User: The target is an MmyB-like transcription regulator ligand binding domain-containing protein from Bacillota.

Target sequence: MDNSKQRYKEFGDFLKTRRAKILPSQVGLPEGTRRRTPGLKREEVASLSGISLTWYTWIEQGRPLQVSTQVLESLSRTLMLDKQETIHLYTLAEQAPPTSIPSHHESVNPMLQHLLESLEFSPAIIMDACFNVIAWNKAASKLSLDYSKIDIYKRNMLRIMFTNEELKKTFTDWSSVAQGMVARFRTVYSKFIDDPWIKEFVNELKCESNEFDSWWSMHDVKMEDNRFKLIIHPVLGKLEFEETSLLVADNTSLIMNVFTPQAGTDTKEKIIQFLKI

Starting minibinder: MAEERLEELEKKYNAHMKYWPEDKTLMAQFHDENGNLLALVVVKDPETGKPKVKAYDGQGNELISLLEYIKKAYRELVEDLIELYNLFIAEE

Predicted structure:
């Protein structure tokens, strides 16, 4: 059996396993006295997903049927797949998994938030794959931007960089930093091109910023990002940071960015005095 | 022979094609001008014994009322699929 046939078989087997785990009561269906399967029947999954029974049966049998993104979305909802299961389903279908942030209600687990707060003098944020800001620490809110003041549906680092005038003024090289973010986001955009959220987001930002509109329309070369960041704080003056990016192991769609005061500068001393106030 | 012809037609129409001998079913999936996934399926008509073409949308819903329009819009593909179906049947 070649790798393609094995992948189709794994896809069907995964669906079958998950269908067997869902109780009818969990999706609002009666248990019935004539039920012979422990989970949902194929016809119940098909009906709830808006997929024909013939198509669903073929998919479960591992037939080499191409599956649309719409079908993947429907199955993920119907089978109540968690994030890891959804990623697995999309991987088996050779499609990019959706971002989890169209909901805008996601938060990090309490232990990860505790870690963020333990970084007393290093601003840190957690973003999803589409640059939506999910979590931040006190240092970030006091030294950079109070993200709690930004509407959750607008709390996106790319949007903030192009629309928040006070933040733009803190960067001596804003144009270079912003163009680098556009280049990185273009890679994200290509991975999730079928997600309606990302198309709407780009169109909105093009309307909100002439610079974004212009730079988005150019042929961009991915630029090497400088790991040393300089900002001009309105009270503290010059602050120099080392940027570190970390994947969150139990949810690799999330990235933690930590800005450590640069060694050999007075940045840490300034921050310590500022935050004591 | 039939399999070689299938591969040629996949390239010609930029389509995903499979024949299932267990059901004597030939399927071709392709995208329309708007990027929507469509499928054409050829089976044996139980009433006539001849190939019968069916059309499906991306969710597997049969497009009964639109079938004649789709057959006209993709006439070459439909003709090639019927010929390919008969080739698979002849090889069995």

Expert: All structures and binding effects here, however plausible, are computed rather than measured.

User: What do the binder replacements Gln29Leu and Gln59Tyr do?

Expert: Predicted affinity falls sharply, so the starting design remains the incumbent. Gln29, on strand 2, hydrogen-bonds to the backbone of target Gln66, which leucine's side chain cannot do. Loop residue Gln59 pairs backbone to backbone with target Ser52. The variant cannot be placed reliably, so its contacts are unknown, and neither replacement can be blamed alone.

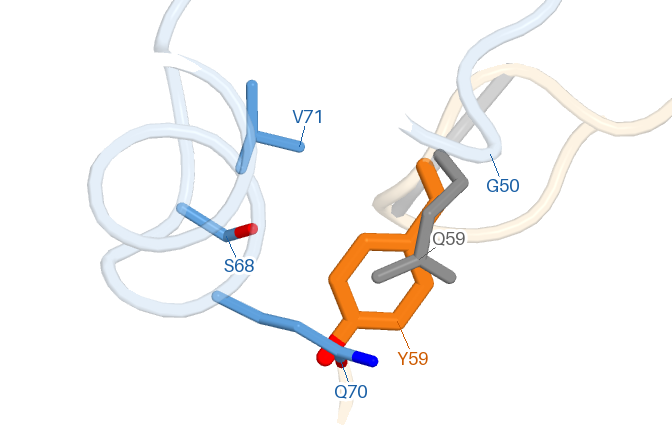
Gln59Tyr laid onto the earlier pose near target Gly50, Ser68, Gln70 and Val71, with the old side chain gray, the new orange and the target blue. These views use one predicted model apiece and draw its polar contacts as dashes; the text follows the consensus of the predictions, so the two can differ.

User: What about Asp23Ala with Tyr56Phe?

Expert: This variant scores far below the incumbent. Alanine removes the loop charge that pairs with target Arg63, while phenylalanine removes the hydroxyl from a strand 4 ring resting on target Trp55. Either loss could matter, and no dependable pose emerges.

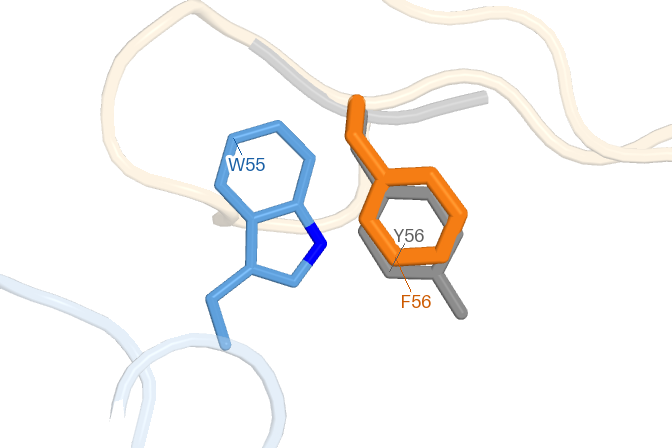
Tyr56Phe beside target Trp55.

User: And Lys18Asn?

Expert: Predicted affinity rises, making this the incumbent. On strand 1, lysine only rests against target Pro64; asparagine keeps that contact and hydrogen-bonds to the proline's backbone. The short amide seems to suit this target loop. Binder Met27 also gains contact with target Trp55 and Trp58.

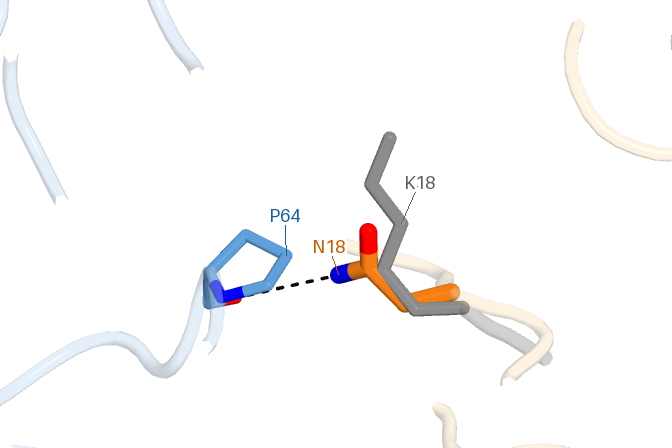
Lys18Asn beside target Pro64.

User: How do Gln59Phe and Asn61His fare?

Expert: The modelled interface improves greatly, and both loop replacements carry forward. Phe59 keeps the backbone bond to target Ser52 and adds packing against Gly50, Ile51, Gln70 and Val71. Where Asn61 only grazes target Ser52, His61 lies against it and hydrogen-bonds to the Gly50 backbone. Covering a partly nonpolar patch and adding a polar bond may both help.

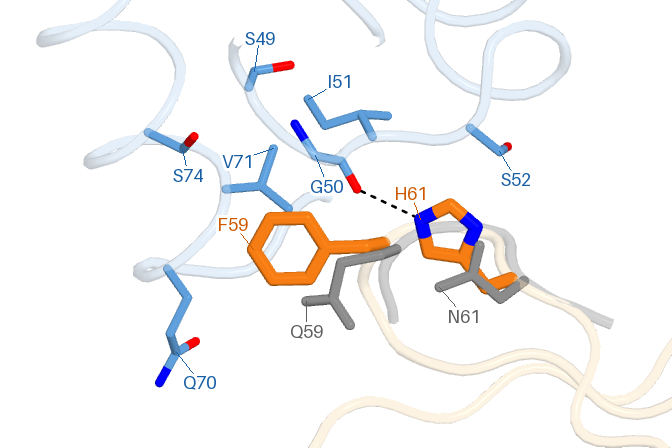
Gln59Phe and Asn61His among target Gly50, Ile51, Ser52, Gln70 and Val71.

User: What follows from Met27Val with Phe59Thr?

Expert: The pair is predicted to bind more weakly and is dropped. On strand 2, methionine reaches target Trp55, Trp58 and Leu65, whereas valine just brushes Leu65. Thr59 keeps the backbone bond but loses the ring's packing. Binder His16, Asn18 and His61 also lose their bonds to the target backbone, and gains such as a His16 bond to target Tyr8 apparently do not compensate.

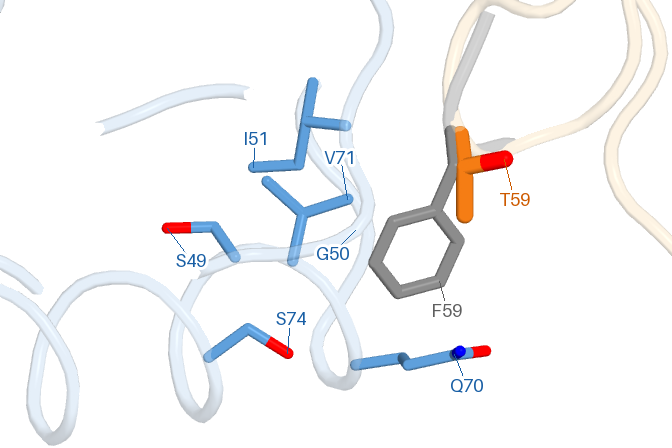
Phe59Thr near target Gly50, Ile51, Gln70 and Val71.

User: And Tyr56Arg with Phe59Leu?

Expert: The calculation disfavors them, so the incumbent stays. Arg56 retains contact with target Trp55 and adds Thr54. Leu59 reaches target Ile51 and Gln70 but loses Gly50 and Val71, and binder Met27 leaves target Trp58. Leucine's smaller footprint may contribute.

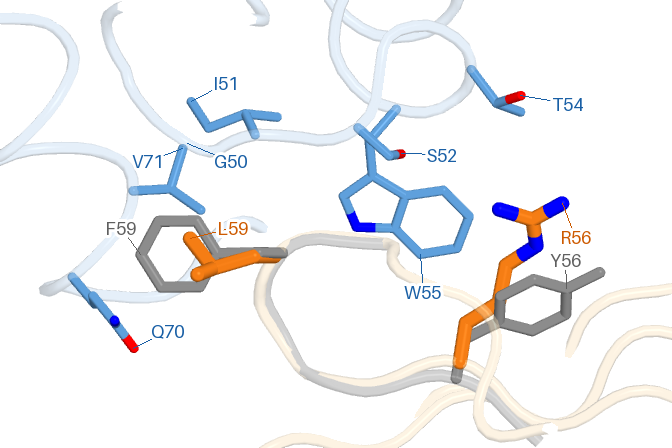
Phe59Leu and Tyr56Arg near target Ile51, Thr54, Trp55 and Gln70.

User: What does Gln29Tyr do?

Expert: The modelled interface deteriorates badly, and glutamine stays. Tyrosine touches target Trp55, Leu65 and Gln66 but gives up the hydrogen bond to the Gln66 backbone, while binder His16 loses its bond to target Pro64. Extra packing seems a poor substitute for a well-placed amide.

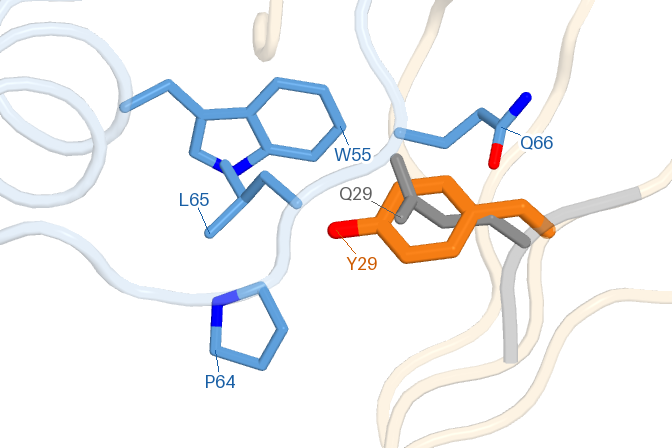
Gln29Tyr beside target Trp55, Pro64, Leu65 and Gln66.

User: How about Glu22Trp with Met27Leu?

Expert: Predicted affinity is essentially unchanged, and the incumbent stands. Either side chain at loop position 22 merely skims target Arg63. Leu27 keeps target Leu65 but loses both tryptophans, so those contacts may be dispensable, unless Trp22 compensates in some unseen way.

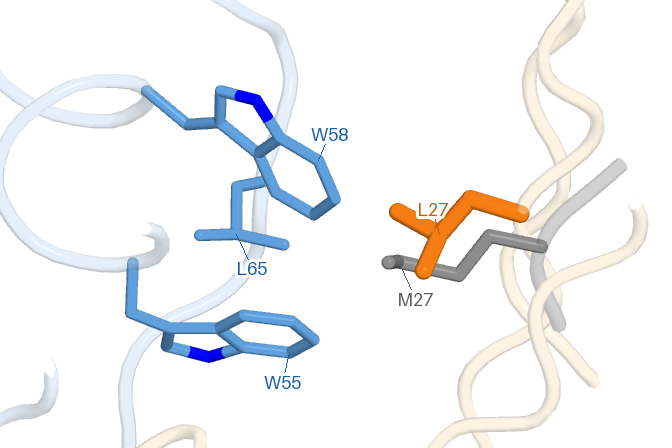
Met27Leu near target Trp55, Trp58 and Leu65.

User: And Tyr56Lys with Asp57Glu?

Expert: This variant is strongly disfavored by the calculation and set aside. On strand 4, a flexible charged chain replaces the ring lying against target Trp55, and the neighboring acid, which hardly reaches Trp55, grows longer. Losing aromatic packing is a plausible cost, but there is no trustworthy pose to check.

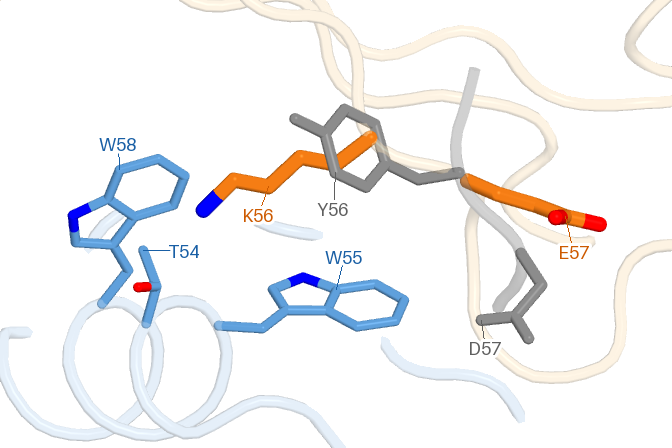
Tyr56Lys and Asp57Glu near target Thr54, Trp55 and Trp58.

User: What happens with Ala39Leu and Phe59Leu?

Expert: Predicted affinity falls, and neither is kept. On strand 3, Leu39 touches target Trp55 just as alanine does, while Leu59 retains only the backbone bond to target Ser52. Contacts around the target's tryptophans shuffle, and binder Leu37 leaves target Ser68. The missing ring is again a suspect, though not isolated.

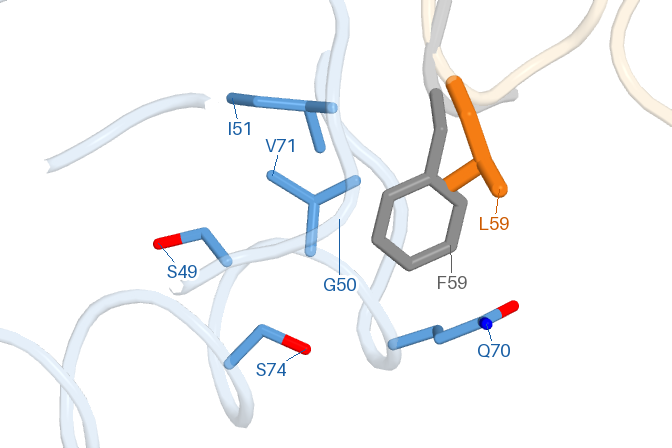
Phe59Leu near target Gly50, Ile51, Gln70 and Val71.

User: What about Asp57Phe?

Expert: It scores far below the incumbent. Aspartate scarcely meets target Trp55 and phenylalanine makes no lasting contact, so the contacts do not explain this. Aspartate might help shape the adjoining binder loop.

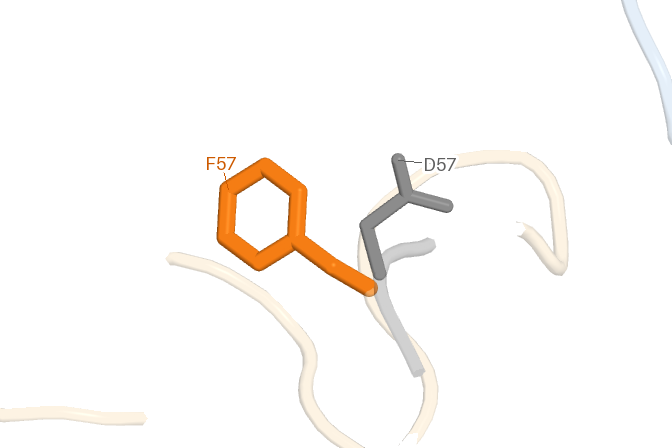
Asp57Phe, with no target residue close enough to draw.

User: And Glu22Val with Phe59Tyr?

Expert: This pair is predicted to bind more weakly, leaving the incumbent in place. Val22 loses a marginal contact with target Arg63. Tyr59 keeps the backbone bond and most of the packing but loses target Gln70. The added hydroxyl may fit poorly, although valine could share the cost.

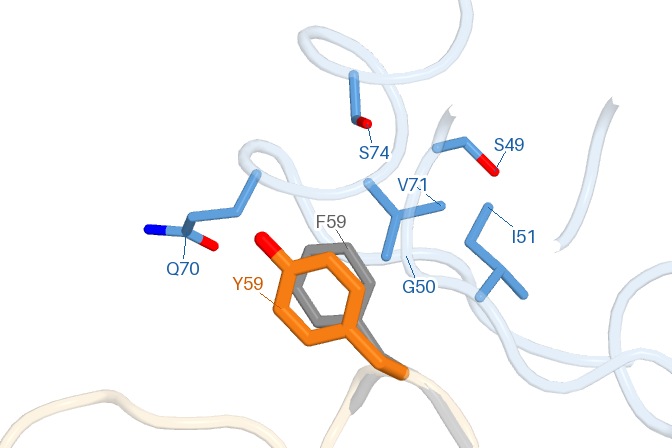
Phe59Tyr near target Gly50, Ile51, Gln70 and Val71.

User: How do Thr25Ile and Gly58Glu fare?

Expert: The calculation favors this variant, which becomes the incumbent. On strand 2, Ile25 settles against target Trp58, where threonine has no consistent contact. In the loop, glycine only grazes the target, while Glu58 hydrogen-bonds to target Ser68 and lies against Ser68 and Gln70. The gain could come from the nonpolar contact, the polar one or both.

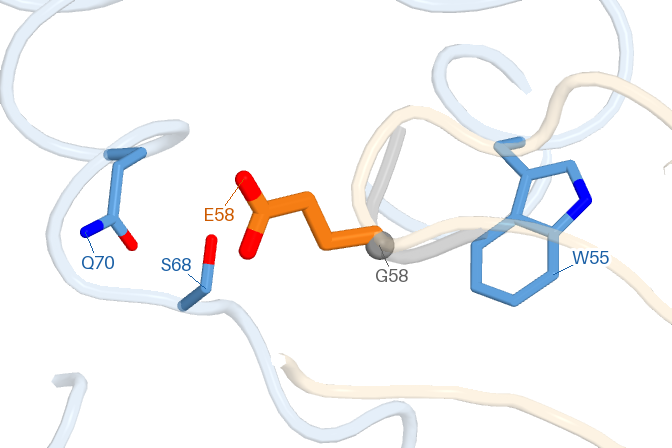
Gly58Glu near target Trp55, Ser68 and Gln70.

User: What does Asn18Ser do?

Expert: It scores about level with the incumbent, so asparagine stays. Serine likewise touches target Pro64 and bonds to its backbone, suggesting that either short donor serves. Binder His16 loses its bond to Pro64, and binder Gln29 its contact with target Leu65, without evident cost.

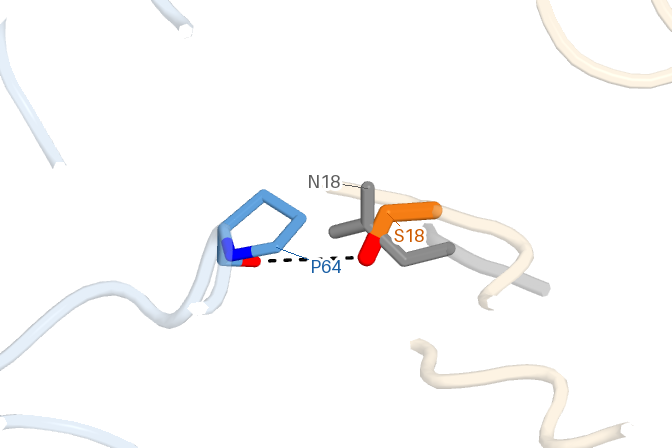
Asn18Ser beside target Pro64.

User: And Gln29Trp?

Expert: Predicted affinity falls, and the replacement is dropped. Tryptophan still meets target Leu65 and Gln66 but lacks glutamine's backbone bond. Binder His16 and Asn18 lose their bonds to target Pro64, and binder Met27 leaves Leu65, suggesting that the bulky ring unsettles its neighbors.

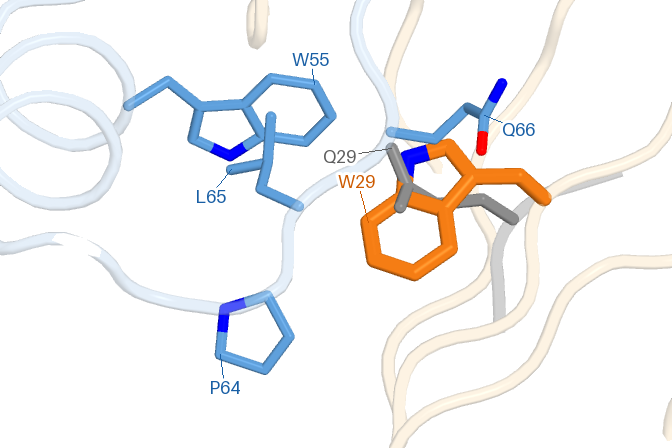
Gln29Trp beside target Trp55, Pro64, Leu65 and Gln66.

User: What about Gln29Leu with Glu58Thr?

Expert: The modelled interface deteriorates severely, so the incumbent holds. Leu29 preserves the packing but cannot bond to target Gln66, and binder His16 loses its bond to target Pro64. Thr58 still bonds to target Ser68 but loses glutamate's packing. This fits a need for the amide at 29, though both replacements may contribute.

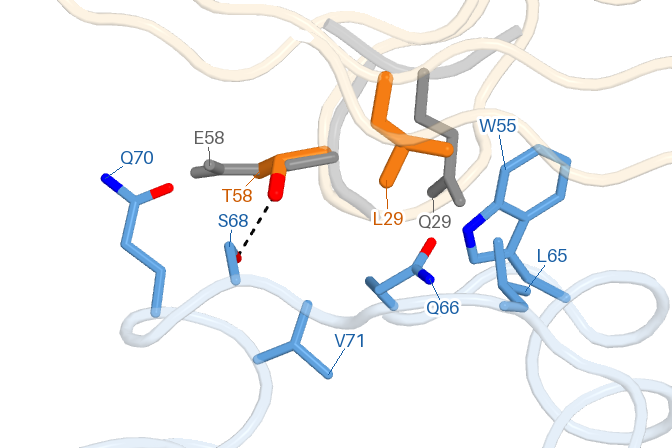
Glu58Thr and Gln29Leu near target Leu65, Gln66, Ser68 and Gln70.

User: And Leu37Lys with Phe59Met?

Expert: The variant scores below the incumbent. On strand 3, Leu37 rests against target Gln66 and Ser68, whereas lysine only brushes Gln66 and Val67. Met59 keeps most of the ring's contacts but misses target Gly50. Binder His16 gains a bond to target Gln66, while binder Glu58 loses its bond to Ser68. Looser packing at either replaced position may be responsible.

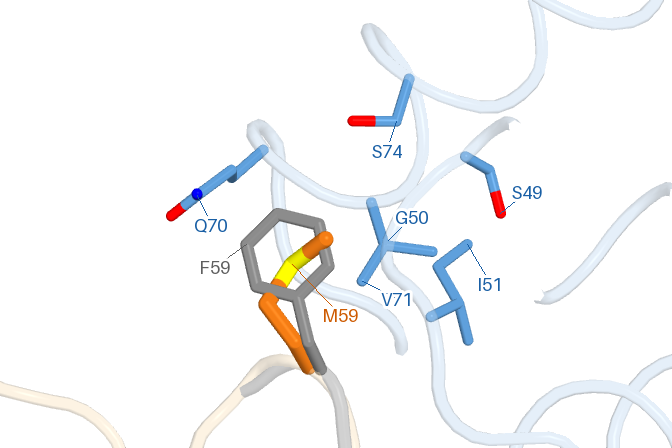
Phe59Met near target Gly50, Ile51, Gln70 and Val71.

User: Which design is best overall?

Expert: The incumbent carrying Lys18Asn, Thr25Ile, Gly58Glu, Gln59Phe and Asn61His. It is predicted to bind far more tightly than the start, with a confidently modelled interface.

Final sequence: MAEERLEELEKKYNAHMNYWPEDKILMAQFHDENGNLLALVVVKDPETGKPKVKAYDEFGHELISLLEYIKKAYRELVEDLIELYNLFIAEE

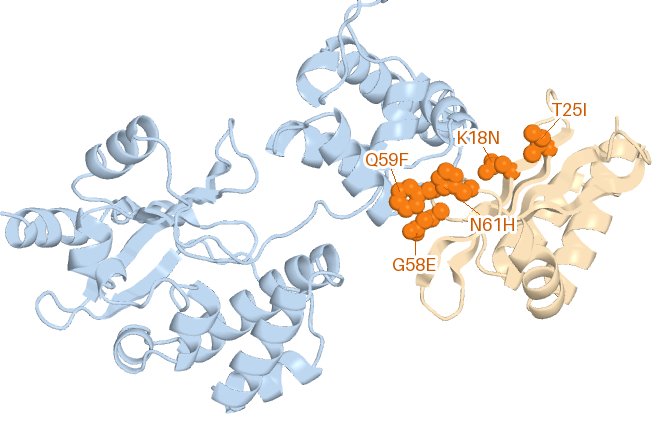
The final complex, target pale blue and binder pale orange, with side chains that differ from the start as orange spheres.

User: What does this target want from a binder?

Expert: The predictions favor hydrogen bonds to the backbone of the target's Pro64 to Gln66 loop, from a short donor such as asparagine or serine at binder position 18 and glutamine at 29. In the best model, binder Trp20, Ile25, Met27, Ala39 and Tyr56 give target Trp55 and Trp58 a largely nonpolar cover. Alongside, binder Asp23 pairs with target Arg63, and binder Leu37 lies against target Gln66 and Ser68.

In the binder loop, they favor phenylalanine at 59 against target Ile51 and Val71, with Glu58 and His61 bonding to target Ser68 and Gly50, although these preferences all rest on paired replacements.

They disfavor aromatic side chains at 29 and phenylalanine in place of Asp57. Paired variants with leucine at 29, or without Phe59 or Tyr56, also score lower. Extra contact is worth avoiding where it costs the bond from binder Gln29 to the target backbone.